Interviewer: This site sets acidic side chains among exposed strands and nonpolar patches, so a binder has to accommodate charge, backbone and greasy surface together. The target is an ASCH domain-containing protein from unclassified Halobacteriales, possibly just one domain of it, and the binder is a nanobody, numbered sequentially.

The target: MAGDPFVAARVDSMPKPVPFQPWIELLEQPSRTREGRIKVGMTNRADRSYALYGVFPHPMAGSRSESRIAVGEYDGSTQDGCPRELRRVGESVSGHQWVKPHFGISTTHAIFVTHEKDVCFPEGKHRFTGHREVYGDPADDEPLLAFEWAFSLIVQ

The starting nanobody: EVQLVESGGGLVQPGGSLRLSCAASGVTFRFSTMGWFRQAPGKGREFVATHTRLPFRTRTNYADSVKGRFTISRDNAGNSVYLQMNSLRAEDTAVYYCLFRNYLVTADNPRKDYWGQGTQVTVSS

Predicted starting complex, target first:
Amino acid sequence: MAGDPFVAARVDSMPKPVPFQPWIELLEQPSRTREGRIKVGMTNRADRSYALYGVFPHPMAGSRSESRIAVGEYDGSTQDGCPRELRRVGESVSGHQWVKPHFGISTTHAIFVTHEKDVCFPEGKHRFTGHREVYGDPADDEPLLAFEWAFSLIVQ
Amino acid sequence: EVQLVESGGGLVQPGGSLRLSCAASGVTFRFSTMGWFRQAPGKGREFVATHTRLPFRTRTNYADSVKGRFTISRDNAGNSVYLQMNSLRAEDTAVYYCLFRNYLVTADNPRKDYWGQGTQVTVSS
Repeated sequence: MAGDPFVAARVDSMPKPVPFQPWIELLEQPSRTREGRIKVGMTNRADRSYALYGVFPHPMAGSRSESRIAVGEYDGSTQDGCPRELRRVGESVSGHQWVKPHFGISTTHAIFVTHEKDVCFPEGKHRFTGHREVYGDPADDEPLLAFEWAFSLIVQ
Repeated sequence: EVQLVESGGGLVQPGGSLRLSCAASGVTFRFSTMGWFRQAPGKGREFVATHTRLPFRTRTNYADSVKGRFTISRDNAGNSVYLQMNSLRAEDTAVYYCLFRNYLVTADNPRKDYWGQGTQVTVSS
């Protein structure tokens, strides 16, 4: 596909007991020659604070393995006119993030590609999944709960 | 519904060994604690050993009274847990109950503890 691909984003629903609501905001559309930009966040919708435990700053394990589109850190490499990086740079760390009632946390990431195909951003649905643990106190040995969340990038 | 099936109990002499098994069915719970509690006649249910699997870590815990004698293990799928009990003593005599504690909340799976029916372990000369 020549020119700028259209990308839409959707977040899967959260079960009611989960106090966090994931969200995404597409900041810049990717194109054949440029990476996109996306903000990924979670809002604490409860009336008390929680510690959210997970991998940071990279928000999603497996963000690119099946979809060949990646969301994460990107070094600016270009191959064959595409924003393409075949090798991951940087490392993620696990940790707790304290989130006050009705506040959120978010991080900004690049949208780029990790494949060698002729088309930079293939048409279709590209799914990204992750897990988080919710703690009442970061010092606790066990979480109050864990949840899985997902979003999709739809390239048209 | 979650169902827990314990097995491996029985009668054994002091110093002997038994291996308990517990299989969870009904759903797949990847992020959970599985483990063992026991109850001797006339006493409350007491902690024995647990294996906890979470998205980012795995832990085992043992009661002081069983450390070095009992070993907990869990299969790769995480739906079955095993307790190897060595150097058994008379005070280990109890009904052993399997615990399944779910942490992964979904529409169909709440944050809840599930218990098995128990398996009798008797250590007697």

What is the evidence?

Designer: Every structure and outcome here is computed, and nothing rests on measured binding.

Interviewer: In CDR3, the binder's V105 lies against the target's P17, V18 and L145, with backbone hydrogen bonding to A146. Does V105F enhance predicted affinity?

Designer: No, it is greatly diminished. The variant cannot be placed reliably on the target. A phenyl ring is probably too large for the space valine fills.

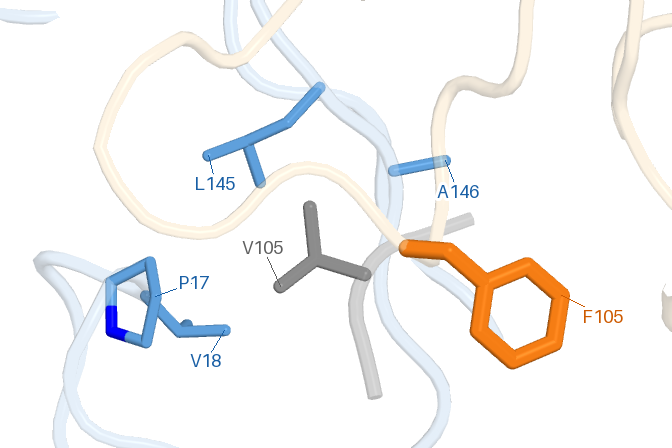
V105F laid onto the earlier pose near target P17, V18, L145 and A146, with the old side chain gray, the new orange and the target's residues blue. Dashes in these pictures mark polar contacts in a single prediction; the text goes by what most predictions agree on, which may be fewer bonds.

Interviewer: In CDR2, R59 rests against the target's D141 and hydrogen-bonds to its backbone. Is R59I a help, a hindrance or neither?

Designer: Neither, by prediction. Isoleucine only grazes D141, but the binder's R57 takes over the backbone bond, which may compensate.

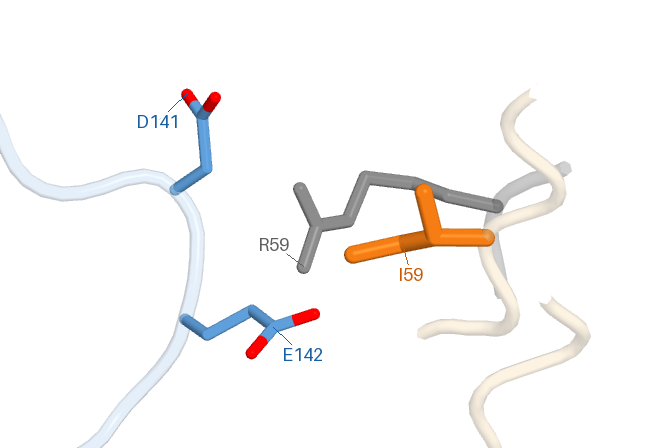
R59I with target D141 and E142.

Interviewer: L54, also in CDR2, contacts the target's E133 and P143. Can I order L54S without losing binding?

Designer: No, predicted binding drops. Serine scarcely reaches E133, and the binder's F31 and P55 lose contacts. Its R57 gains contact with target Y53 and its R59 a salt bridge to E133, but these apparently cannot replace leucine's nonpolar bulk.

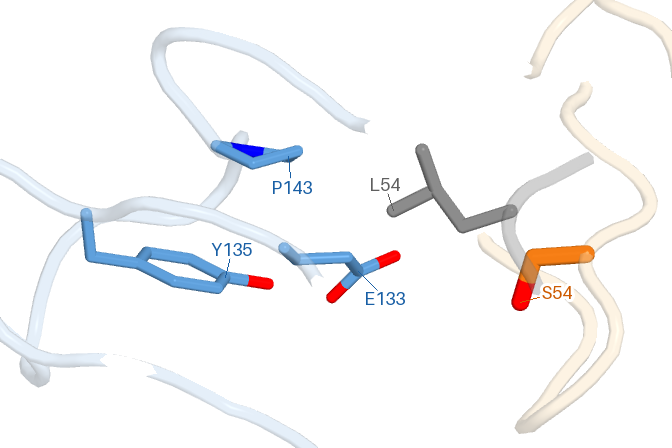
L54S with target E133, Y135 and P143.

Interviewer: R111 in CDR3 hydrogen-bonds to the target's L144 backbone. Does R111V bind more tightly in the model?

Designer: No, comparably. Valine leans on target L145 instead, while the binder's R59 loses its bond to D141. New packing may offset the lost hydrogen bonds.

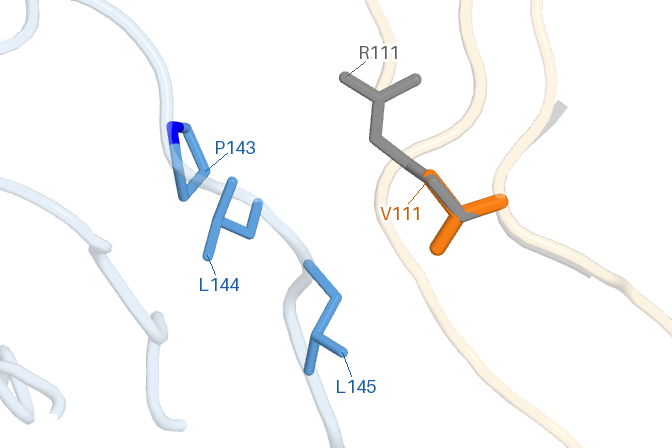
R111V with target P143, L144 and L145.

Interviewer: T33 in CDR1 just brushes the target's E142. What is your verdict on T33Y?

Designer: It is predicted to make little difference. Tyrosine lies against E142, but covering a charged group may bring little reward. The parent sequence is still the starting one.

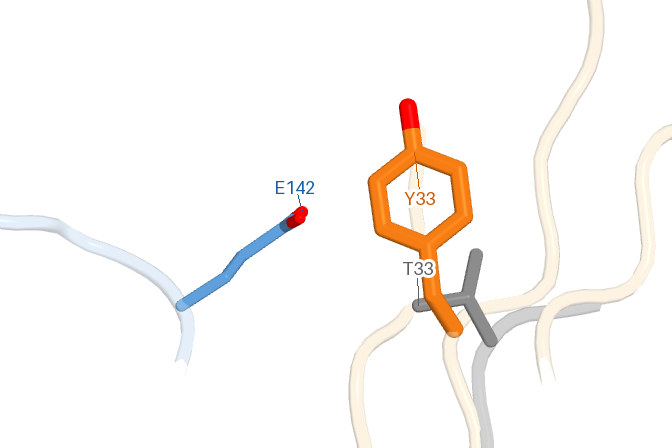
T33Y with target E142.

Interviewer: F56 in CDR2 touches the target's Y53, G54, V55, H131 and E133, with a backbone bond to E133. Is F56Y safe to order?

Designer: Yes, predicted binding improves, and it becomes the parent sequence. Tyrosine gives up E133, keeps the other contacts, and hydrogen-bonds to target R132 and the H131 backbone. The binder's F31 replaces P55 against target A146. The added hydroxyl may suit this partly polar patch.

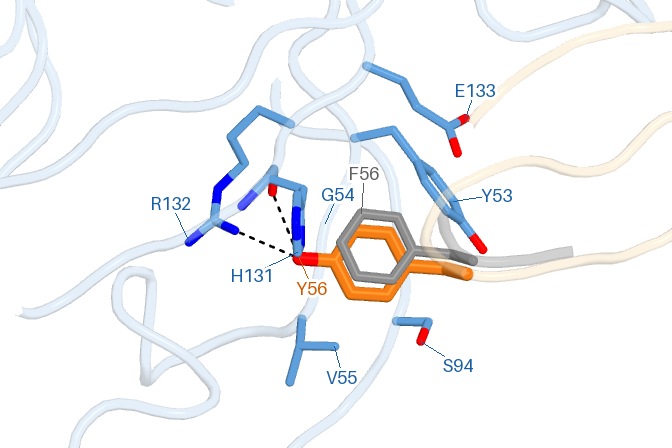
F56Y with target Y53, G54, V55, S94, H131, R132 and E133.

Interviewer: Its neighbor P55 sits against the target's H131 and E133. Does P55A raise predicted affinity over the parent sequence?

Designer: Yes, and the mutation is kept. Alanine still touches H131 and forms a backbone bond to E133, plausibly because it has the amide hydrogen that proline lacks. The binder's F31 now reaches E133, its T33 bonds to E142 and its R57 to Y53, although Y56 loses its bond to H131.

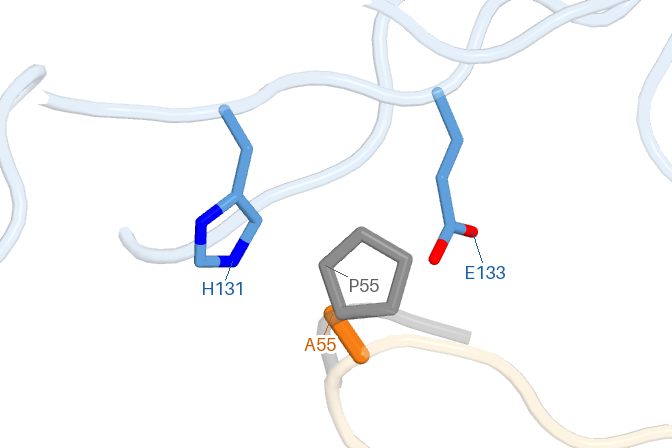
P55A with target H131 and E133.

Interviewer: R101 in CDR3 forms a salt bridge with the target's E142. Does R101Y help or hinder?

Designer: It is a severe predicted hindrance. No dependable binding arrangement emerges, probably because neutral tyrosine cannot balance the glutamate's charge.

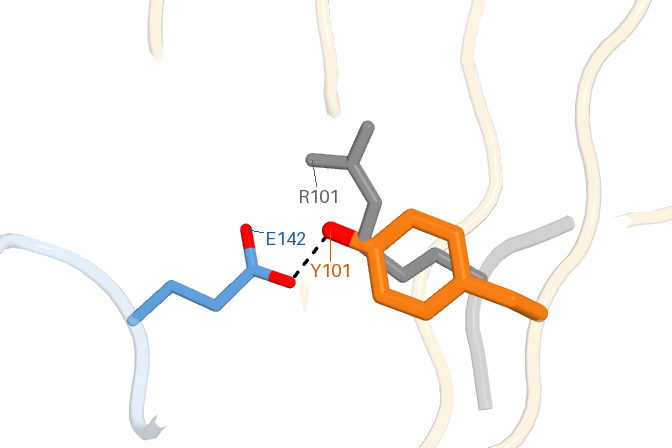
R101Y with target E142.

Interviewer: Y103 in CDR3 hydrogen-bonds to the target's E142, contacts E142, P143 and L145, and pairs backbones with A146. Can I order Y103W without worry?

Designer: No, binding is expected to fall. Tryptophan keeps the backbone pairing but loses the E142 bond and trades L145 for L144, while the binder's F31 leaves E133. The larger ring may fit awkwardly.

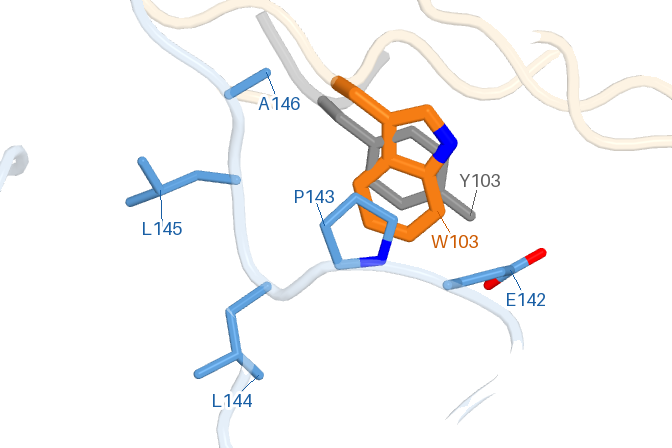
Y103W with target E142, P143, L144, L145 and A146.

Interviewer: Next along CDR3, L104 rests on the target's A146 and F147. Does L104T enhance computed affinity?

Designer: No, it falls sharply, and the model finds no convincing complex. Threonine is shorter and more polar, so it may cover that nonpolar patch poorly.

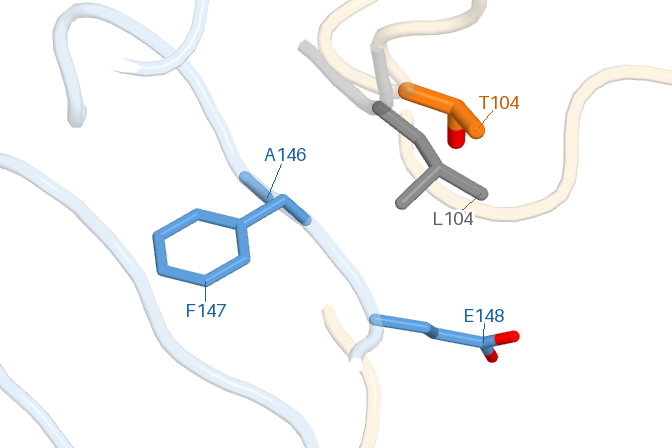
L104T with target A146, F147 and E148.

Interviewer: And your verdict on L104I, replacing the same leucine against A146 and F147?

Designer: A large predicted hindrance, again without a trustworthy placement. Isoleucine is just as greasy as leucine, so shape seems to matter. Like threonine, it branches right beside the backbone, which could disturb the pairing of positions 103 and 105 with the target strand.

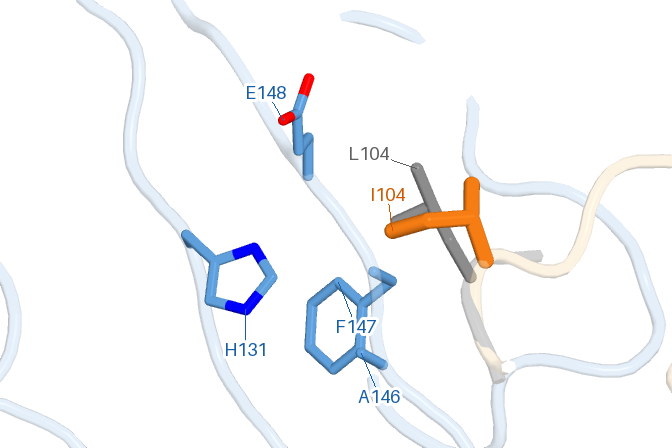
L104I with target H131, A146, F147 and E148.

Interviewer: Back at Y103, with its E142 bond and its contacts from P143 to A146, can I safely order Y103L?

Designer: Yes, binding is predicted to improve, and it joins the parent sequence. Leucine retains contact with E142 and P143 and the A146 pairing, and the binder's R111 settles against L144. In CDR2, A55 loses its bond to E133, Y56 its contact with V55, and R57 its bond to Y53. Taken with the tryptophan trial, this suggests that compact fit matters more than tyrosine's hydrogen bond.

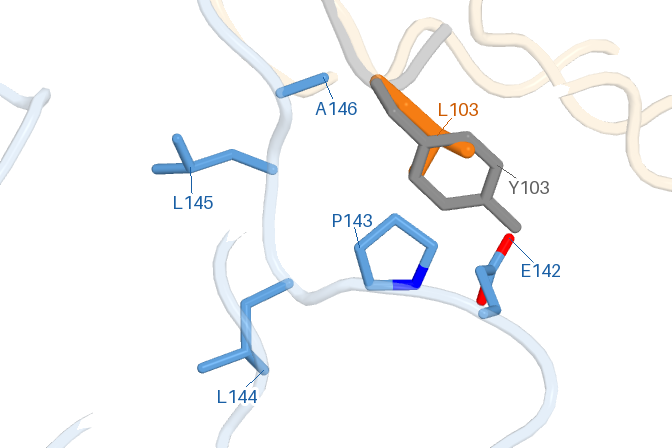
Y103L with target E142, P143, L144, L145 and A146.

Interviewer: R101 still bridges to the target's E142. Does R101S give higher predicted affinity?

Designer: No, far lower. Serine hardly reaches E142, and the binder also loses R59's salt bridge to D141 and R111's packing against L144. Both large and small neutral replacements fare badly, which points to the charge.

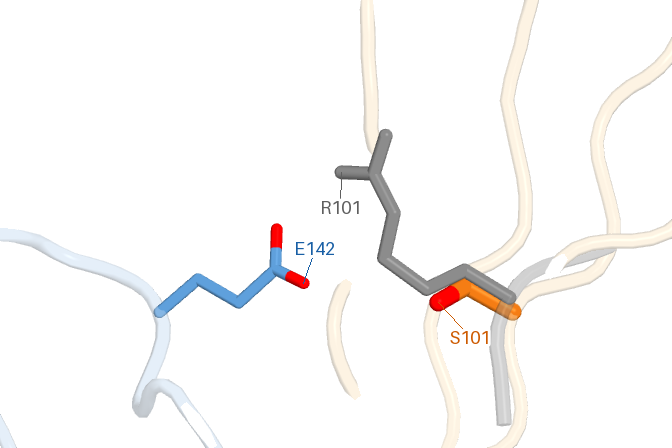
R101S with target E142.

Interviewer: The binder's Y56 now touches only the target's H131. Is the reversal Y56F a help or a hindrance?

Designer: Neither, really, in the prediction, so tyrosine stays. Phenylalanine makes the same contact. Tyrosine's earlier hydrogen bonds are absent in this parent sequence, which may explain why the hydroxyl no longer matters.

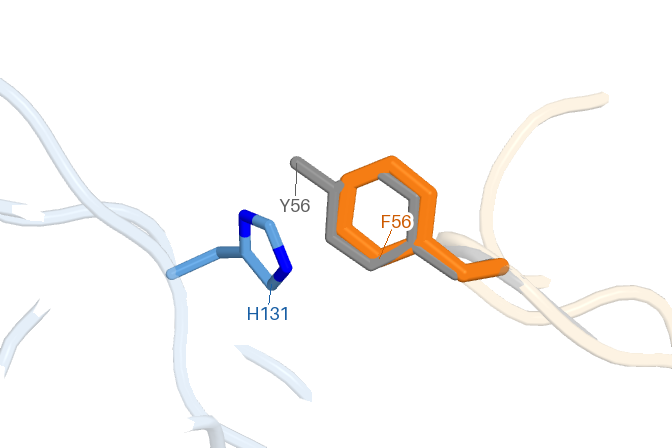
Y56F with target H131.

Interviewer: The binder's T33 now hydrogen-bonds to the target's E142. Can I order T33I and keep binding?

Designer: No, predicted binding drops steeply. Isoleucine touches E142 without bonding to it. The binder's framework residue N61 loses its bond to D141, L103 leaves E142, and R111 stops packing against L144. A hydroxyl may matter beside this carboxylate. The tolerated tyrosine also has one, though that trial has a different parent sequence.

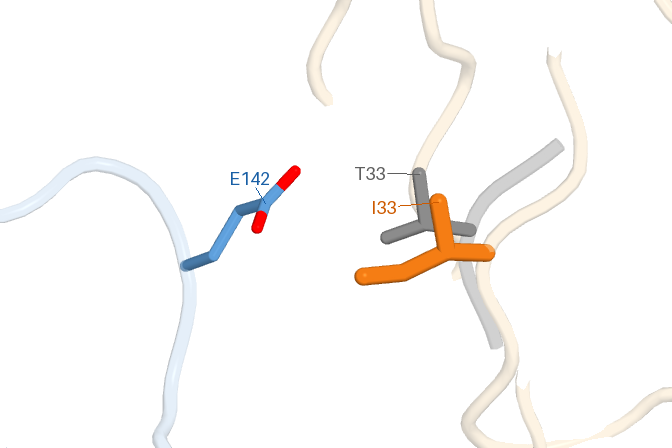
T33I with target E142.

Interviewer: Which design comes out best overall?

Designer: The one carrying P55A, F56Y and Y103L. Its predicted binding is far better than the start's, with moderate confidence in the modelled interface.

Its sequence: EVQLVESGGGLVQPGGSLRLSCAASGVTFRFSTMGWFRQAPGKGREFVATHTRLAYRTRTNYADSVKGRFTISRDNAGNSVYLQMNSLRAEDTAVYYCLFRNLLVTADNPRKDYWGQGTQVTVSS

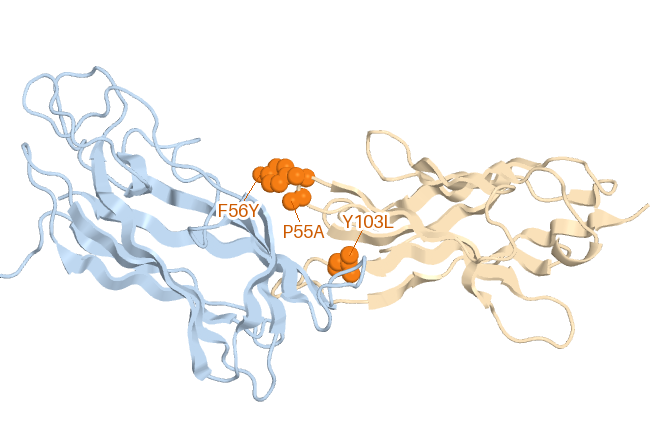
The final complex, target pale blue and binder pale orange, with side chains that differ from the start as orange spheres.

Interviewer: So what does this target want from a binder?

Designer: The predictions favor a CDR3 that pairs backbones with the target's A146, using leucines at 103 and 104 and a small valine at 105. For the target's E142, they favor arginine at binder position 101 and a hydroxyl at 33. In CDR2 they favor nonpolar bulk at 54, alanine over proline at 55, and an aromatic ring at 56 against target H131. The binder's R59 and R111 look more replaceable, at least in the starting design. The predictions argue against larger rings at 103 and 105, branching beside the backbone at 104, serine at 54, and taking away E142's partners at 33 and 101.